Target, a bacterial DUF3768 domain-containing protein: MTNTKAARIAELNDQFRRSGQGGRIFLTRGIMSLPSYQMLKVIDAVRSFEAFTPDNDPHGEHDFGSFVQDGKKIFWKIDYYQPNIDGELDIDGLGSEDPSDPEQTIRALTIMLAEEY

Starting minibinder: SMKEAVERITKKAKEHYEEVEVEYDIPKKGRVKVRVEVKPYGPEPDWNILLTLALILQDVIGNKAKLLVELKKDN

Co-folded model of the target and the binder:
């Protein structure tokens, strides 16, 4: 049976990553330390990332990727959180019980250097 | 100082956006975080907002800060 929940999650993750809408975006210290032109290329590469394989994306959710940009290995990932009582992200709070449901999920995209993971 | 950095970030972001909120969070453990939330004057792709804010933050805090930066559009 095809896992339709994973396909839905991947669609939501792709829409968020490509558009920047529907979630929160975090840039780590390592990313903020890059020269500006390298940082912009990293962000562009995350937006256009499509190199998912069964080995690097075994559940088909499109929630993690890696690539090399200007000699630096970059990781990005999407995590799923429950909105708190005010409907906001609590990064120390609970994960979403159903990431395929945007009504109960706040997506957080983090872009980082591999050594920061 | 972090207060001075927040004031500089706010000033620069207000050159581009109608409303700007800048917060920092100093937890008991872990990294100091800077969160920037803006209201654009009109429709603008979220990635354009993120790129503008990232460049402003890089200009003000660069590679000297121990920060995780959150960039988002105000609803």
């Amino acid at each position: 049976m095809t896992n339709t929940k994973a396909a839905r999650i991947a669609e939501l993750n792709d829409q968020f990553r490509r558009s920047g809408q529907g979630g929160r975006i975090f840039l780590t210290r390592g990313i903020m330390s890059l020269p500006s032109y390298q940082m912009l290329k990293v962000i562009d590469a995350v937006r256009s990332f499509e190199a998912f394989t069964p080995d690097n994306d075994p559940h088909g959710e499109h929630d993690f990727g890696s690539f090399v940009q200007d000699g630096k290995k970059i990781f990005w990932k999407i995590d799923y959180y429950q909105p708190n009582i005010d409907g906001e992200l609590d990064i120390d709070g609970l994960g979403s019980e159903d990431p395929s449901d945007p009504e109960q999920t706040i997506r957080a995209l983090t872009i980082m250097l591999a050594e920061e993971y | 100082s972090m207060k001075e950095a927040v004031e500089r970030i706010t000033k620069k972001a207000k050159e581009h956006y109608e409303e700007v909120e800048v917060e920092y969070d100093i937890p008991k453990k872990g990294r100091v975080k800077v969160r920037v939330e803006v209201k654009p004057y009109g429709p603008e792709p979220d990635w354009n907002i993120l790129l503008t804010l990232a460049l402003i933050l890089q200009d003000v805090i660069g590679n000297k800060a121990k920060l995780l930066v959150e960039l988002k559009k105000d609803n």

All structures and binding outcomes here were computed, and none was checked by experiment.

## Candidate 1: L51R + Q58M

L51R + Q58M weakened predicted binding relative to the starting design, which remained the baseline. In the binder's second helix, L51 had rested against target L40 and I43, while Q58 had hydrogen-bonded to target S36 and the backbone of M32 and L34. Methionine cannot reproduce those bonds, and arginine puts a charge beside nonpolar side chains. Either could have mattered, but the candidate could not be placed reliably on the target.

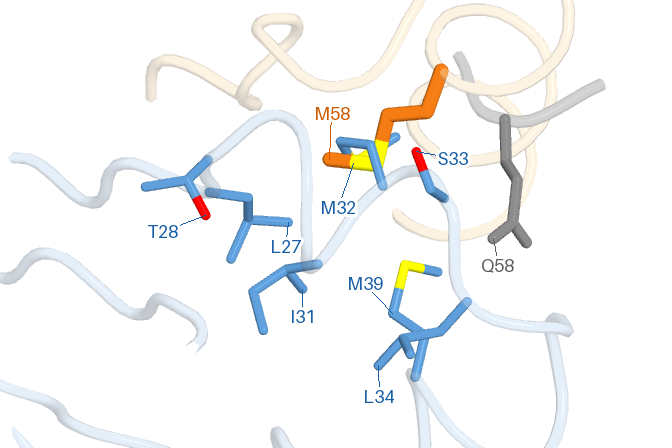
Q58M laid onto the earlier design's pose, with the old side chain gray, the new one orange and target residues, including M32, L34 and M39, blue. Only one of the repeated predictions is pictured each time, with dashes for its possible hydrogen bonds; only those that persist from model to model count as bonds in the text.

## Candidate 2: L51D

L51D alone was also expected to hurt, and was dropped. No dependable complex emerged, but this baseline plausibly relied on the leucine's contact with target L40 and I43, which a short, charged aspartate would replace poorly.

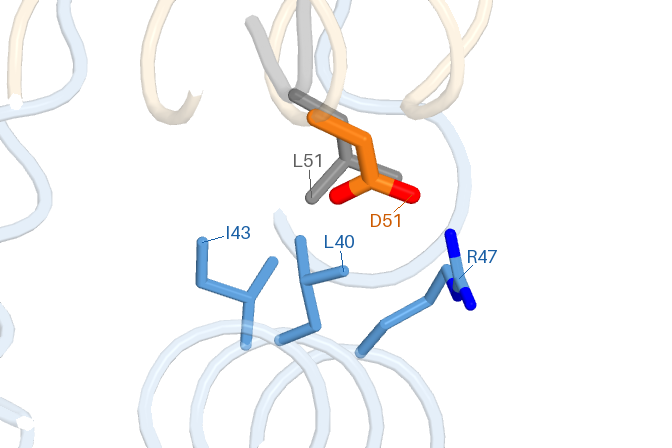
L51D beside target L40, I43 and R47.

## Candidate 3: D46M

Predicted binding was stronger with D46M, which became the baseline. The aspartate in the second helix had touched target G20 and Q21; methionine kept G20. Nonpolar contacts formed between binder W47, L50 and A54 and target I111, L27 and M32, respectively, although hydrogen bonds to target R18 and S36 disappeared. Better packing along the helix may have outweighed that loss.

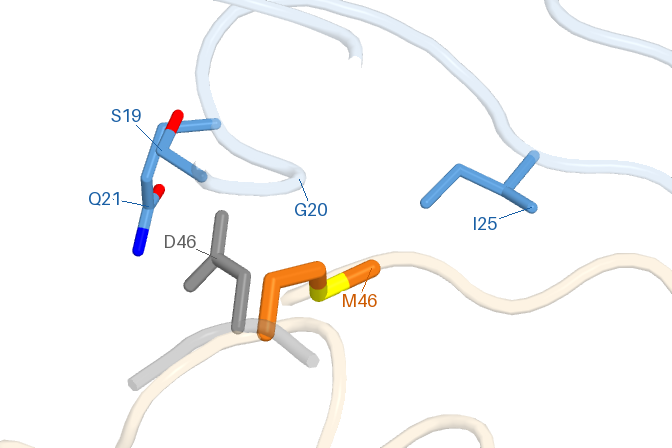
D46M with target S19, G20, Q21 and I25.

## Candidate 4: E44D + K64Q

E44D + K64Q was expected to hurt badly and was discarded. Binder loop residues E44 and K64 had only grazed target Q21 and R29, respectively, and the candidate had no trustworthy placement. Such marginal contacts did not explain the loss.

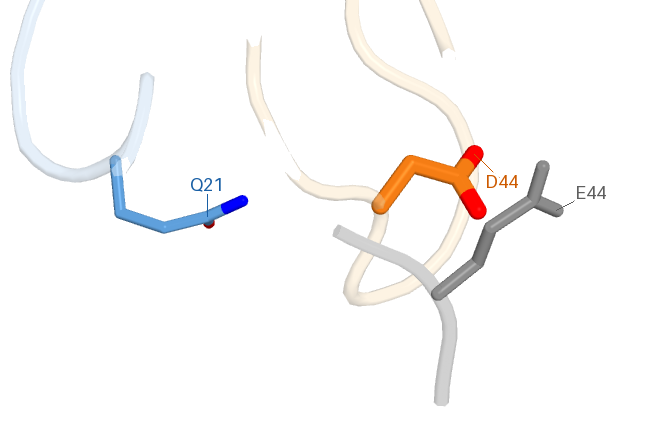
E44D near target Q21.

## Candidate 5: E44N

With E44N, predicted binding was much weaker, so the baseline stood. The asparagine made no consistent target contact. Binder W47 regained its hydrogen bond to target R18 and binder L68 reached target R24, but the salt bridge from binder K73 to target E88 vanished. Since E44 hardly met the target, its role may have been indirect, perhaps in shaping the loop before the second helix.

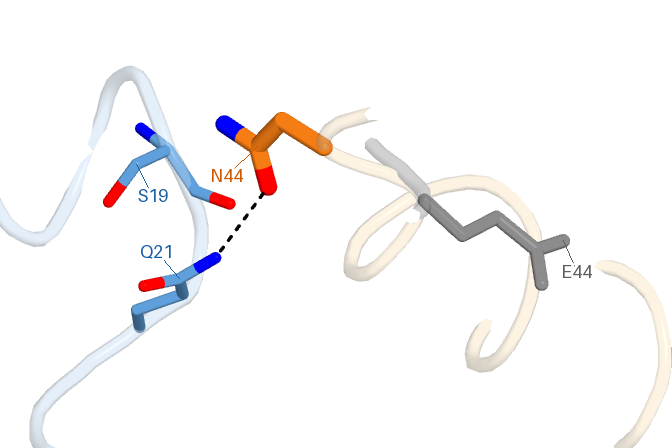
E44N near target S19 and Q21, with the old binder laid onto the new pose.

## Candidate 6: A54G + L67I

A54G + L67I sharply weakened predicted binding and was not kept. Binder A54 had sat against target M32 and M39. L67, in the binder's third strand, had paired backbones with target L27 and contacted L27 and M32. Glycine can loosen a helix and isoleucine branches closer to the backbone than leucine, but without a reliable complex neither explanation could be singled out.

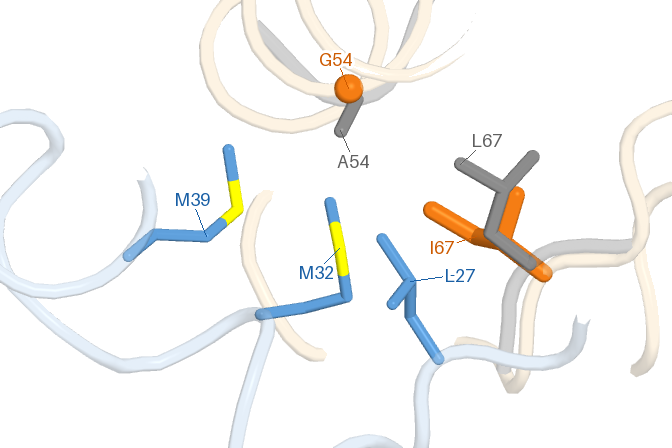
A54G and L67I with target L27, M32 and M39.

## Candidate 7: K66N

K66N was expected to help and was carried forward. This third-strand position kept its contact with target T28 and gained a hydrogen bond to the backbone of target R29. A short, neutral amide probably suited that backbone better than a long lysine near an arginine. Binder W47 also recovered its hydrogen bond to target R18.

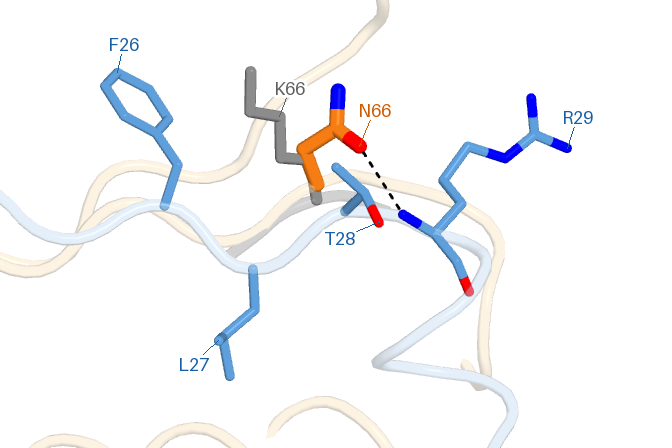
K66N alongside target F26, L27, T28 and R29.

## Candidate 8: L57V + N63G

L57V + N63G gave stronger predicted binding and became the baseline. In the helix, valine preserved the leucine's contact with target M32. In the following loop, N63 had made a backbone hydrogen bond to target R29 and leaned on M32 and S33, whereas glycine only brushed them. The thinner contacts did not explain the gain, though glycine may have eased the turn.

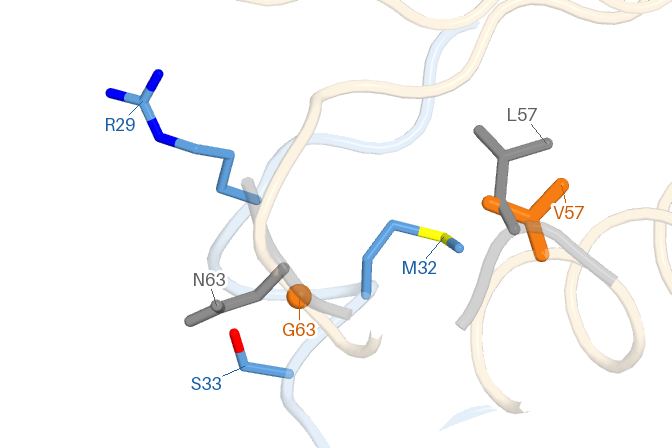
L57V and N63G with target R29, M32 and S33.

## Candidate 9: W47N + L50F

Predicted binding was weaker for W47N + L50F, and the baseline was retained. Binder W47 had hydrogen-bonded to the backbone of target R17 and R18 while reaching I25, I43, L109 and I111. Asparagine bonded to the backbone of target R18 and S19 but lost those nonpolar contacts. Binder F50 kept target I25 and L27 and added I43, making the missing tryptophan ring the likelier cause.

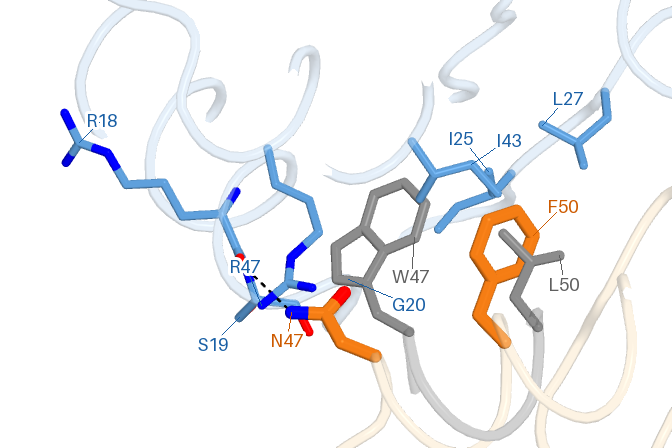
W47N and L50F among target R18, S19, I25, L27, I43 and R47.

## Candidate 10: K64E + V69W

K64E + V69W was expected to hurt severely and was set aside. Binder position 64 still only skimmed target R29. Binder V69 had lightly touched target I25, and tryptophan added only glancing contact with G20 and R24. The contacts offered no clear cause, although the bulky ring might have strained the binder's third strand.

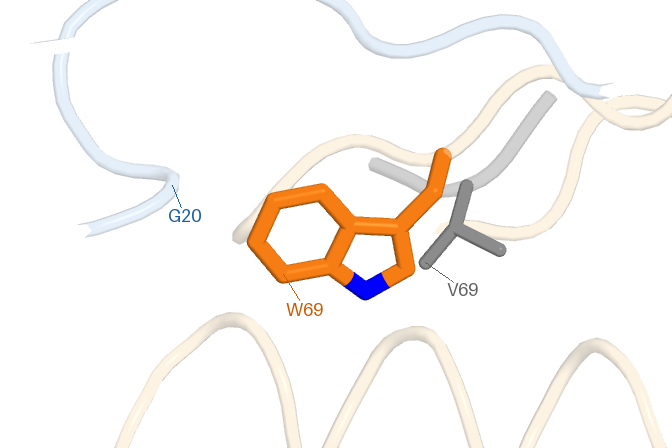
V69W near target G20.

## Candidate 11: D25F + L51D

D25F + L51D strengthened predicted binding, and both substitutions entered the baseline. Position 25, in the binder's first strand, had no stable target contact before or after. Binder D51 kept target L40 but lost I43, which binder L50 picked up, while binder L55 reached target L40 and binder R31 met target R29.

L51D alone had been unfavorable in candidate 2, so its effect appeared to depend on context. D25F, the substitutions adopted in between, or repacking of neighboring leucines may have compensated.

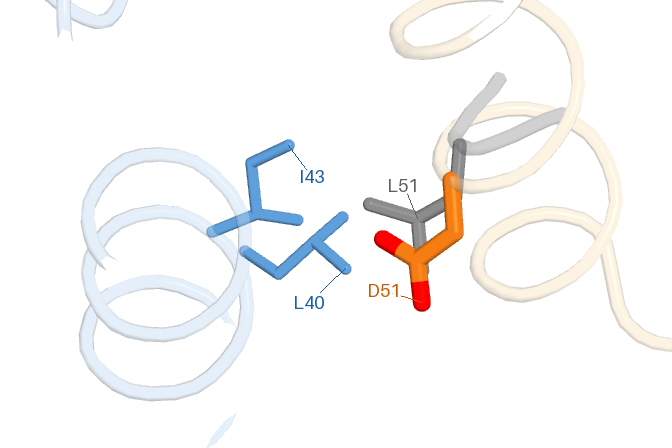
L51D beside target L40 and I43.

## Candidate 12: L67Y + E70K

L67Y + E70K left predicted binding weaker and was dropped. Tyrosine preserved the backbone pairing with target L27 and the contacts with L27 and M32. E70K replaced a salt bridge to target R24 with neighboring positive charges, although the lysine bridged to target E88. Repulsion was a plausible cause, but a cost from the larger tyrosine could not be excluded.

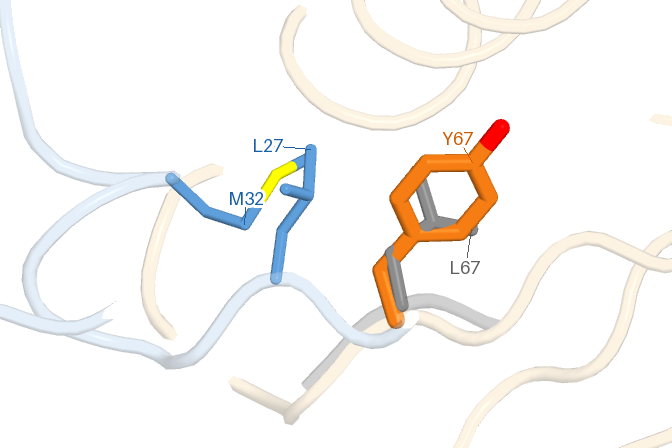
L67Y against target L27 and M32.

## Candidate 13: W47Q + V69L

Much weaker predicted binding followed W47Q + V69L, so neither substitution was kept. Glutamine retained only target R47, losing the tryptophan's hydrogen bonds and its nonpolar partners. Binder L69 paired backbones with target I25 and binder D51 formed a salt bridge with target R47, while binder K73 lost its bridge to target E88. As in candidate 9, removing the tryptophan was the probable cause, though it was not tested alone.

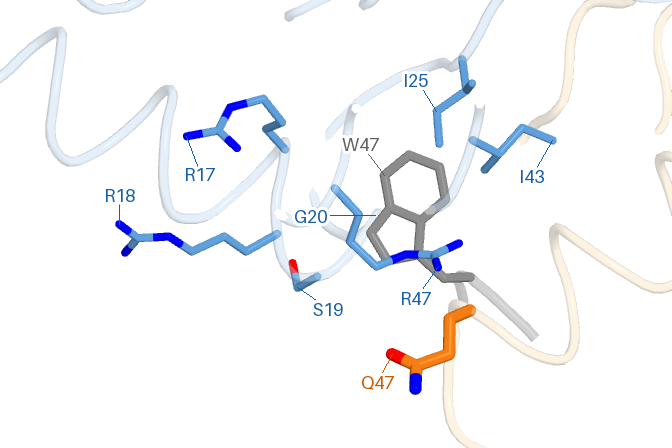
W47Q among target R17, R18, I25, I43 and R47.

## Candidate 14: R31K

R31K left predicted binding about the same, and the baseline kept arginine. Either side chain in this binder loop lay against target R29, so the swap preserved both the contact and the closeness of like charges.

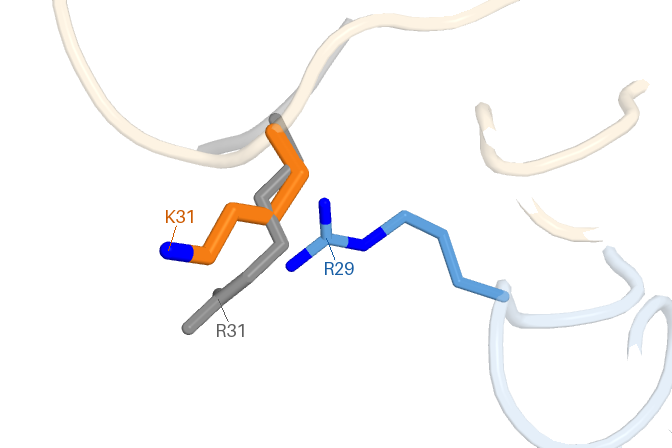
R31K next to target R29.

## Candidate 15: K33V + E37K

K33V + E37K, both in the binder's second strand, was expected to help and became the baseline. Valine maintained contact with target F26, offering the ring an uncharged partner. E37 had made no persistent contact, whereas lysine formed a salt bridge with target E88. Binder F25 and L68 also reached target I91 and L89, respectively. Fuller engagement of this target loop may have outweighed binder W47 losing target L109 and I111, and binder E70 approaching the like-charged target E88.

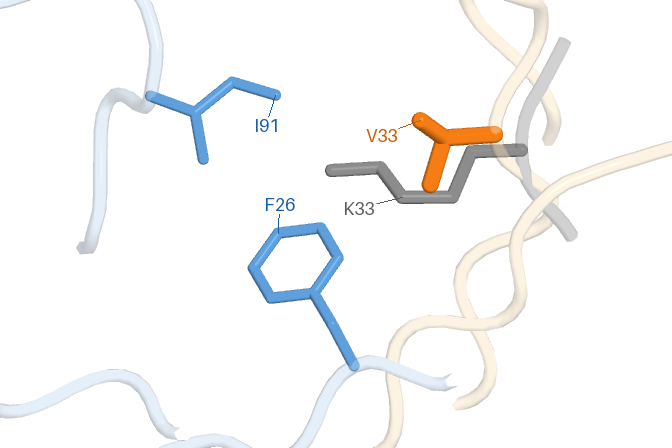
K33V with target F26 and I91.

## Candidate 16: M2R + L50V

Predicted binding was essentially unchanged by M2R + L50V, and the baseline stayed. Position 2, in the binder's first helix, made no lasting target contact in either form. Binder V50 kept target I25 but lost L27 and I43, while binder L55 gained target M39. The leucine's full reach therefore seemed dispensable here.

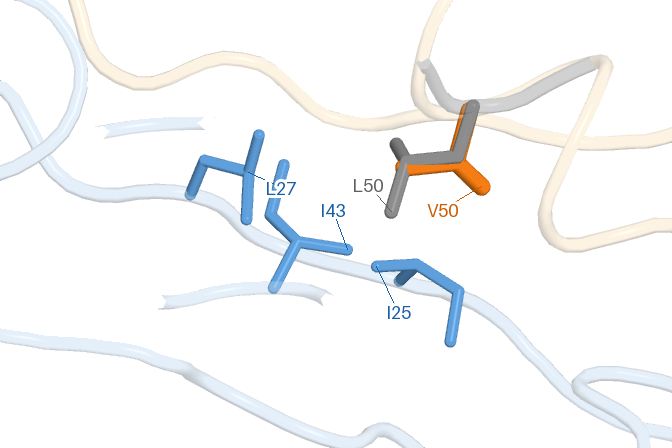
L50V with target I25, L27 and I43.

## The best design and what the target favored

Candidate 15 was the best overall, with a confidently modelled interface and far stronger predicted binding than the start. It carried D25F + K33V + E37K + D46M + L51D + L57V + N63G + K66N.

Final sequence: SMKEAVERITKKAKEHYEEVEVEYFIPKKGRVVVRVKVKPYGPEPMWNILDTLALIVQDVIGGKANLLVELKKDN

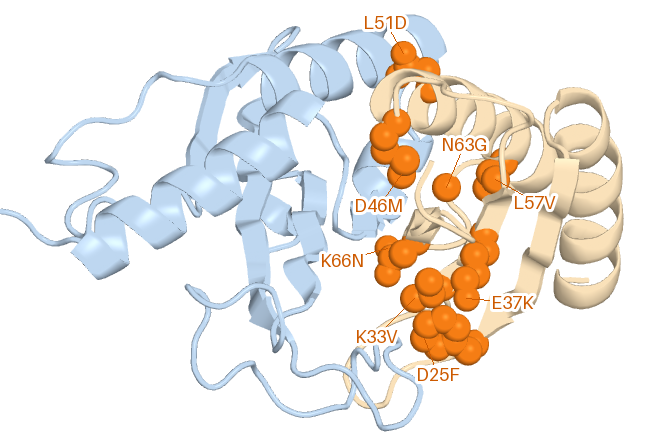
The whole final complex, with the target pale blue, the binder pale orange and side chains that differ from the start as orange spheres.

The predictions favored a largely nonpolar binder helix lying across target I25, L27, M32, M39, L40 and I43. Binder W47 appeared to anchor it by combining a large ring with hydrogen bonds to the target backbone. Methionine was preferred to aspartate at binder position 46, while L50, A54, L55 and V57 supplied packing and the amide of Q58 bonded to the backbone of target M32 and L34.

Beside the helix, the favored binder paired its third strand with target I25 and L27 through the backbones of V69 and L67. It offered a short amide at 66 to the backbone of target R29, an acid at 70 to target R24 and a base at 37 to target E88. Nonpolar binder residues at 25, 33 and 68 covered target F26, L89 and I91.

The predictions disfavored replacing binder E44 with asparagine, despite its minimal contact. They also disfavored candidates with a small amide at binder position 47, glycine at 54, methionine at 58, isoleucine or tyrosine at 67, tryptophan at 69 or lysine at 70, although each came with a second substitution. Charge at binder position 51 was unfavorable in the starting design, and aspartate there was accepted only in a later baseline alongside D25F.